Engineer: How does an antibody grip a patch where nonpolar side chains lie among amides and positive charges? Our target is an HRDC domain-containing protein from Epilithimonas, possibly just one domain, and our binder is an antibody Fv, numbered sequentially along each chain.

Target: MNSESELSEEEKIIYNKLKDWRADEAREAQLPAYIIFHNSHLMSIARHKPCTLDDLGNVTGIGKRKIEKFGIEIIEVLENA

Starting design: VH: QVQLVQSGAEVKKPGESVKVSCKASGYTFTSYLTHWVRQAPGQGLEWMGWILLDEDEIQYNEKFKGRVTITADKSTSTAYMELSSLRSEDTAVYYCARDRGGLDYWGQGTTVTVSS VL: DIQMTQSPSSLSASVGDRVTITCKASQNIDDYLAWYQQKPGKAPKLLISSDNTLQSGVPSRFSGSGSGTDFTLTISSLQPEDFATYFCQQHYSPSATFGQGTKVEIK

Computed backbone of the complex, before any changes:
Amino acid sequence: MNSESELSEEEKIIYNKLKDWRADEAREAQLPAYIIFHNSHLMSIARHKPCTLDDLGNVTGIGKRKIEKFGIEIIEVLENA
Amino acid sequence: QVQLVQSGAEVKKPGESVKVSCKASGYTFTSYLTHWVRQAPGQGLEWMGWILLDEDEIQYNEKFKGRVTITADKSTSTAYMELSSLRSEDTAVYYCARDRGGLDYWGQGTTVTVSS
Amino acid sequence: DIQMTQSPSSLSASVGDRVTITCKASQNIDDYLAWYQQKPGKAPKLLISSDNTLQSGVPSRFSGSGSGTDFTLTISSLQPEDFATYFCQQHYSPSATFGQGTKVEIK
């Protein structure tokens, strides 16, 4: 179980930027934010800092459908963090 | 106009199962979460689970592990909740509700009474 | 699971009183908390959605505040129709848990 308290200060900054991105996607889709991505998945992304779509695909719990739909945007968020 | 209409009251014996229906109208049923929430007499609200058809996702409250099954029929815009191995403490009003940043529309409730 | 603890469990108040109800989460839920009103024999009614938006048709005397773990529902001037039970609910995780409720009664 991933917990926010286990994130470093740098990882928390990345995680918060990912949550902001997710909030925008959720608002556009009119869905709960956790439907876009689970909090635990965003924490894992913040910890692993994947640089490519293939790297993102290796993060625990991230399926192919979500990578196809959001992968480029997630990499962009990480690059601009 | 958004509307959720539930099936009628049920009287059951311990060990039986109950299946409650929830017919949605006035919105794109498959695009929103439908929650199931129950309320025992004089008690608070207890979340049971939800279903989202567009993403093929279902979530259950672990308290009911193995006893609750949530399904839906896209062609009739109807959600279902089945609770098995009924106990007297399962006596409650069962609600379905649409999620749009909160449970903004609720069914009228279905009373399920479990008595020996 | 995220536990939601409301306080008080009940309160008595007079028409015109300012009423506050608190809800505490067992962990950070950002601002993903919704508030509901329920009258006897009826389904709950959404008052404030998880983006802290007052729902259409809900009087402006209702407001929500807080973030993280501590949240407050305020009724600035209690009206006769506000005597009801109030629930909070977190929308942070897929397991959408409710607080145990707060009953507001006429004093």

Analyst: All structures and binding outcomes here are predictions, with no measurements behind them. Each mutant is compared with the template, the best design so far.

Engineer: Light Asp30, in CDR-L1, forms a salt bridge with target Lys19. Does D30G strengthen, weaken or preserve binding?

Analyst: Weakens it, by this prediction. No reliable pose emerges, but losing the charge pair is a likely cause.

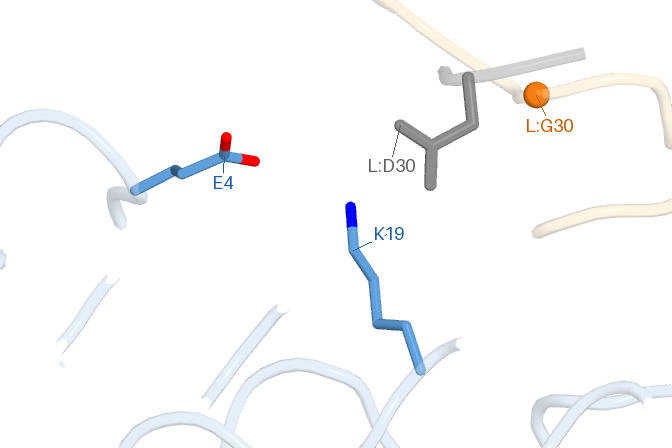
Light D30G near target Glu4 and Lys19, with the old side chain gray, the new one orange and target residues blue. Throughout, dashed lines are the polar contacts of just the one model drawn; some don't hold up in repeat predictions, and the text doesn't count them.

Engineer: Heavy Tyr32, in CDR-H1, grazes target Gln30. Characterise the outcome of Y32E.

Analyst: Predicted binding is impaired. The mutant's placement is uncertain, and so faint a contact hardly explains the loss.

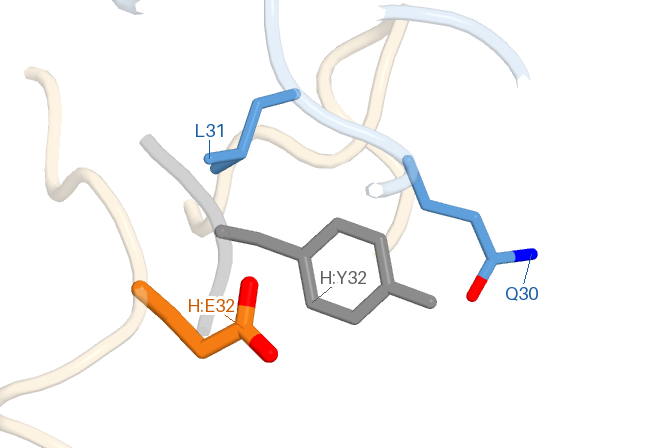
Heavy Y32E near target Gln30 and Leu31.

Engineer: Heavy Trp50, in CDR-H2, rests against target Tyr34 and Ile35. Would W50F be preferred over the template?

Analyst: No; neither is predicted to bind better, so tryptophan stays. Phenylalanine reaches both residues, suggesting a smaller aromatic ring suffices.

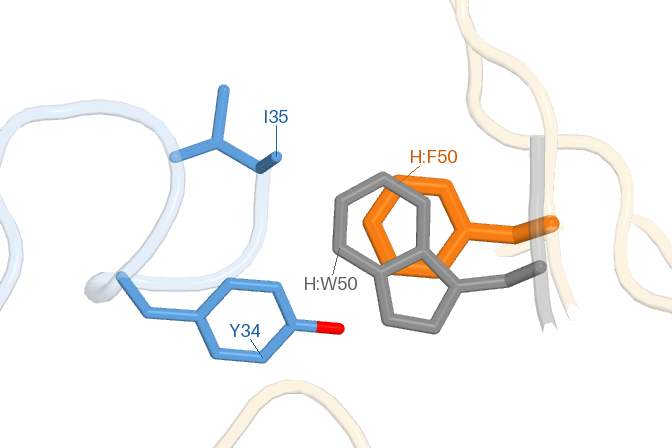
Heavy W50F beside target Tyr34 and Ile35.

Engineer: Heavy Leu33, in CDR-H1, nestles against target Pro32 and Ile35. Does L33F leave binding better or worse?

Analyst: Worse, as modelled, with no dependable pose. The rigid ring may be too bulky for leucine's space.

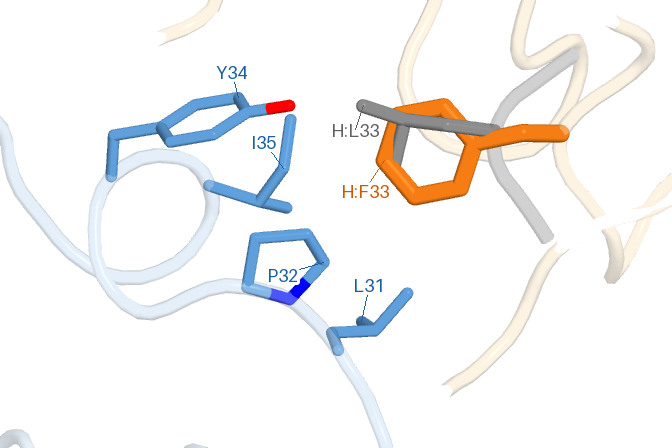
Heavy L33F among target Leu31, Pro32, Tyr34 and Ile35.

Engineer: Heavy Leu52, in CDR-H2, contacts target Leu31 and Ile35. Would L52F outcompete the template?

Analyst: Plausibly yes, the prediction says, and it becomes the template. Phenylalanine keeps both contacts, and heavy Asp99 now meets target Pro32. The broader ring probably covers this nonpolar surface more fully.

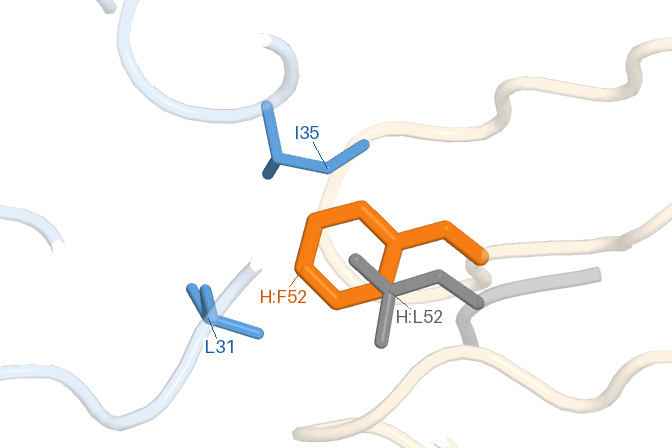
Heavy L52F beside target Leu31 and Ile35.

Engineer: Heavy W50V puts valine where tryptophan lies against target Tyr34 and Ile35. Does the antibody attach better?

Analyst: No, it is expected to attach less well. Its pose is unresolved; valine may be too short to span those residues.

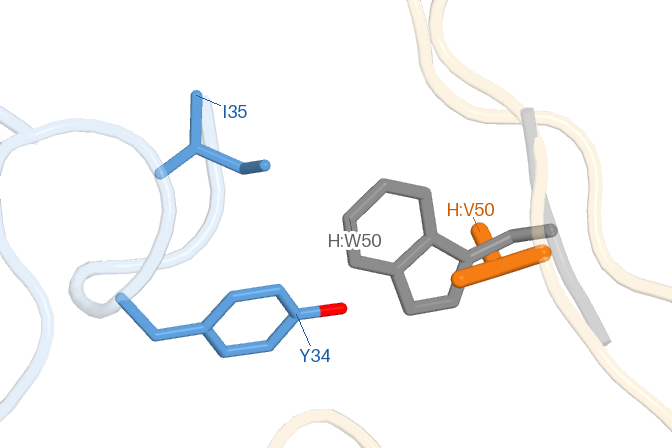
Heavy W50V with target Tyr34 and Ile35.

Engineer: Heavy Arg100, in CDR-H3, leans on target Gln30 and hydrogen-bonds to it. What is your estimate for R100Y?

Analyst: It greatly weakens predicted binding. No trustworthy arrangement appears, though a stiff ring may fit here less easily than flexible arginine.

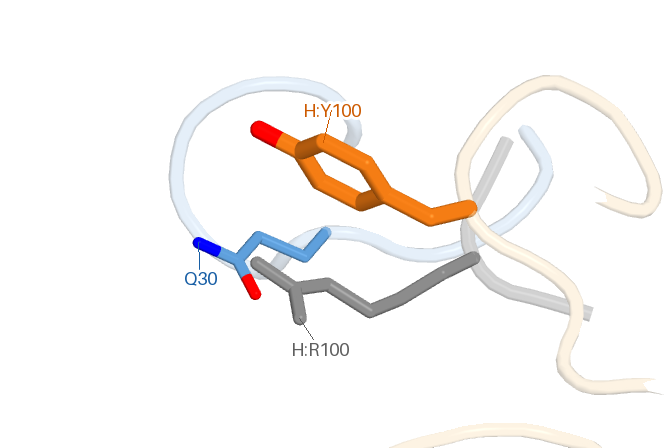
Heavy R100Y beside target Gln30.

Engineer: Light Pro94, in CDR-L3, sits against target Tyr34. How would you characterise P94G?

Analyst: Impaired binding is predicted, without a clear pose. Glycine removes the ring and probably loosens the loop, and either could hurt.

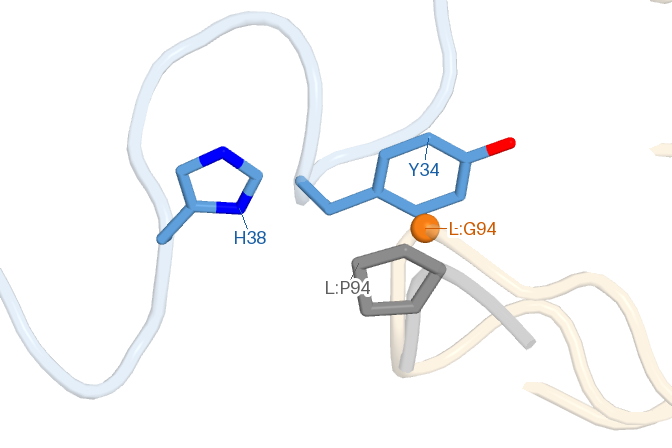
Light P94G near target Tyr34 and His38.

Engineer: Heavy W50M offers target Tyr34 and Ile35 methionine in place of their tryptophan partner. Is that preferable?

Analyst: No, the template is predicted to bind better. Methionine only brushes them, suggesting that a flexible nonpolar chain cannot replace a flat aromatic face.

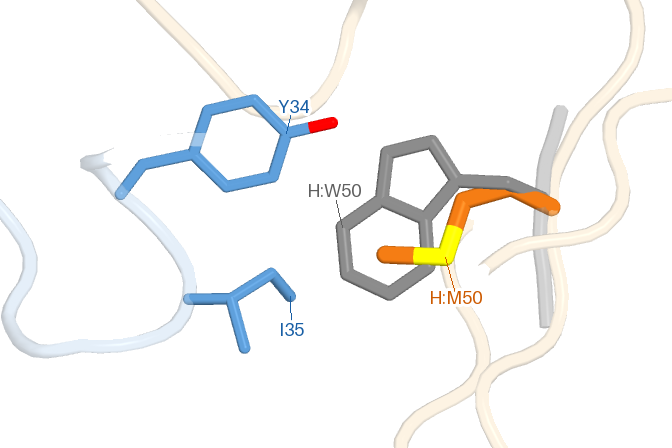
Heavy W50M beside target Tyr34 and Ile35.

Engineer: Heavy Asp99, in CDR-H3, touches target Pro32. Tell me whether D99H makes binding better or worse.

Analyst: Better, as computed, so it is carried forward. Histidine keeps that contact, while heavy Trp50 gains a hydrogen bond to target Tyr34. A ring probably suits proline's nonpolar surface better than a carboxylate does.

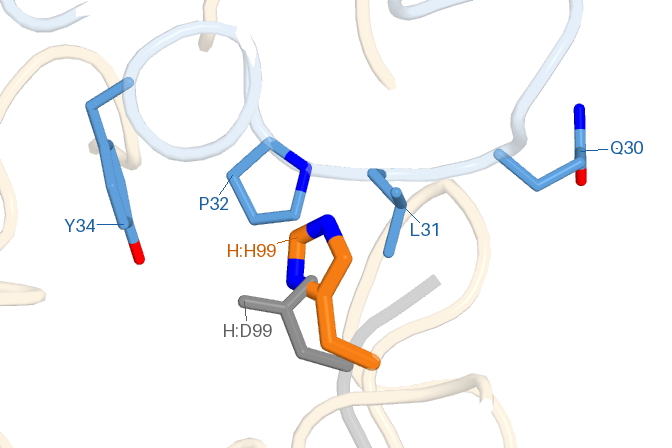
Heavy D99H among target Gln30, Leu31, Pro32 and Tyr34.

Engineer: Heavy R100G removes the arginine side chain lying against target Gln30. Would this mutant outcompete the template?

Analyst: Plausibly yes, by a large predicted margin, making it the new template. The glycine backbone and heavy Tyr32 both hydrogen-bond to target Gln30, and heavy His99 reaches target Leu31. Heavy Leu33 loses contact with target Tyr34, and light Tyr92 loses a hydrogen bond to target Glu4. Shedding the side chain may let the loop settle closer, outweighing those losses.

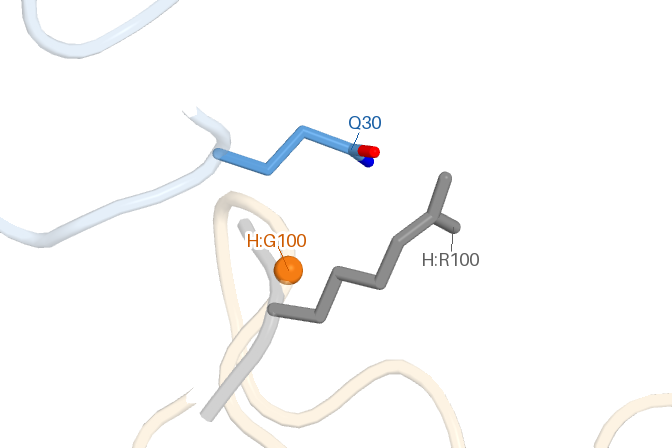
Heavy R100G beside target Gln30.

Engineer: Light D30N replaces the aspartate paired with target Lys19 with a neutral amide. Does it attach better?

Analyst: No, less well in the prediction. Asparagine scarcely contacts the lysine. Since it is about aspartate's size, charge is probably what matters.

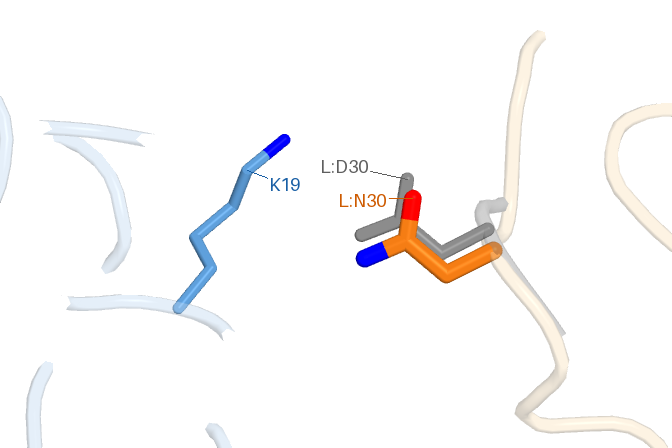
Light D30N beside target Lys19.

Engineer: Heavy Gly100 hydrogen-bonds through its backbone to target Gln30. Does G100E strengthen, weaken or preserve binding?

Analyst: Weakens it greatly, by the computed estimate. Glutamate touches and hydrogen-bonds to target Gln30, but heavy His99 loses target Leu31. A side chain here may hold the loop away even while making contacts itself.

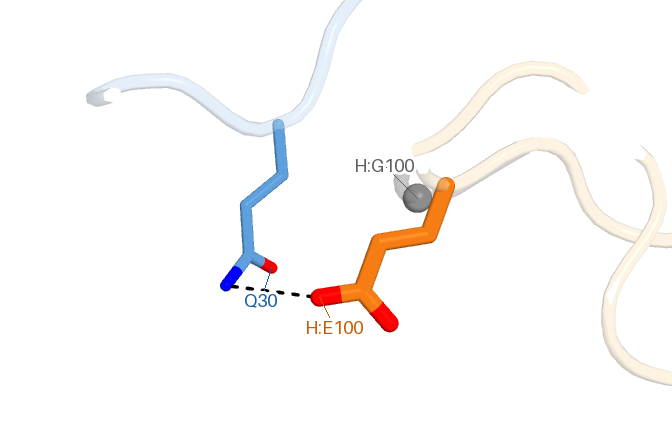
Heavy G100E beside target Gln30.

Engineer: Heavy His99 contacts target Leu31 and Pro32. Characterise the reverse substitution, H99D.

Analyst: Modelled binding is impaired. Aspartate retains only the proline contact, and heavy Gly100 loses its backbone bond to target Gln30. The ring seems useful alongside glycine too.

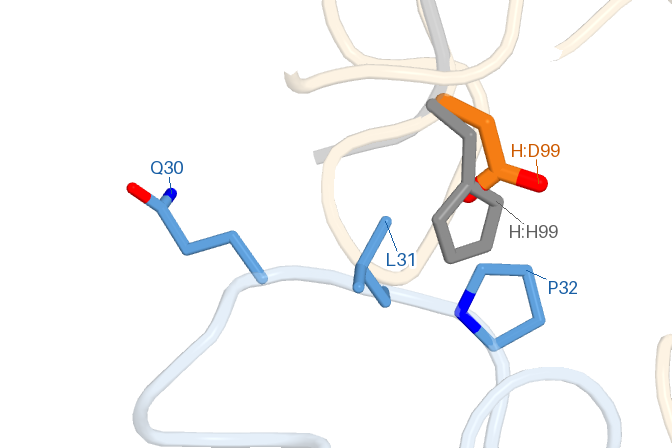
Heavy H99D near target Gln30, Leu31 and Pro32.

Engineer: Heavy Trp50 now hydrogen-bonds to target Tyr34 while covering it and target Ile35. Would W50V be preferred in this setting?

Analyst: No, the template is expected to bind better. Valine makes no lasting target contact, again suggesting insufficient reach.

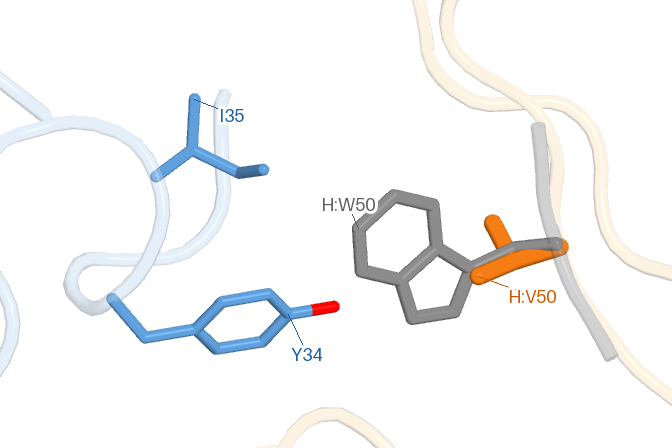
Heavy W50V near target Tyr34 and Ile35.

Engineer: Heavy H99W enlarges the ring resting on target Leu31 and Pro32. Is binding better or worse?

Analyst: Neither; predicted binding looks about equal, and histidine stays. Tryptophan keeps both contacts, but heavy Gly100 loses its backbone bond to target Gln30. Extra ring surface may offset that loss.

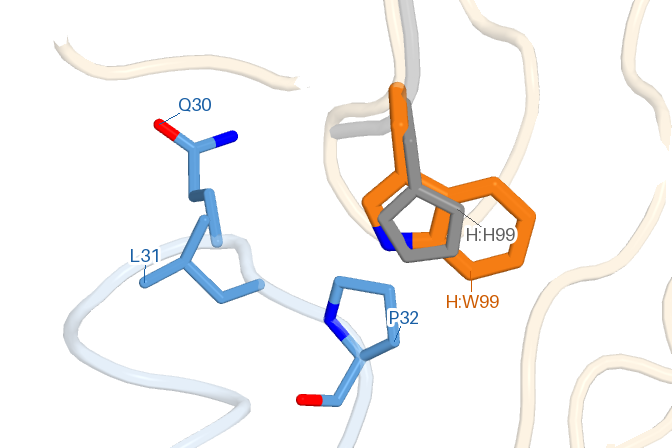
Heavy H99W near target Gln30, Leu31 and Pro32.

Engineer: Which design comes out best overall?

Analyst: The one carrying heavy L52F, D99H and R100G. It is predicted to bind far better than the start, with moderate confidence in its interface.

Final design: VH: QVQLVQSGAEVKKPGESVKVSCKASGYTFTSYLTHWVRQAPGQGLEWMGWIFLDEDEIQYNEKFKGRVTITADKSTSTAYMELSSLRSEDTAVYYCARHGGGLDYWGQGTTVTVSS VL: DIQMTQSPSSLSASVGDRVTITCKASQNIDDYLAWYQQKPGKAPKLLISSDNTLQSGVPSRFSGSGSGTDFTLTISSLQPEDFATYFCQQHYSPSATFGQGTKVEIK

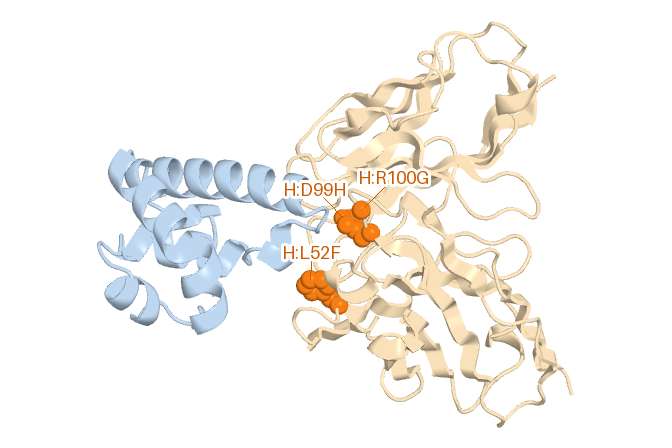
The final complex, with the target pale blue, the binder pale orange and side chains that differ from the start as orange spheres.

Engineer: What does this target want from a binder?

Analyst: The predictions favor rings over the largely nonpolar patch of target Leu31, Pro32, Tyr34 and Ile35: tryptophan or phenylalanine at heavy 50, phenylalanine at heavy 52, histidine or tryptophan at heavy 99, and proline at light 94. Beside target Gln30, they favor heavy Tyr32 and a glycine at heavy 100.

They also favor a negative charge at light 30, facing target Lys19. In the final model, heavy Asp54 pairs with target Arg65 and Lys69, heavy Glu55 pairs with target Lys66, light Tyr32 touches target Ala33, and light Tyr92 hydrogen-bonds to target Asn39, although no substitution tests those contacts.

They disfavor valine or methionine at heavy 50, phenylalanine at heavy 33, glycine at light 94 and loss of the charge at light 30. Acidic residues at heavy 32, 99 or 100 are predicted to weaken binding too, as is bulk at heavy 100, where the backbone appears to be the better partner.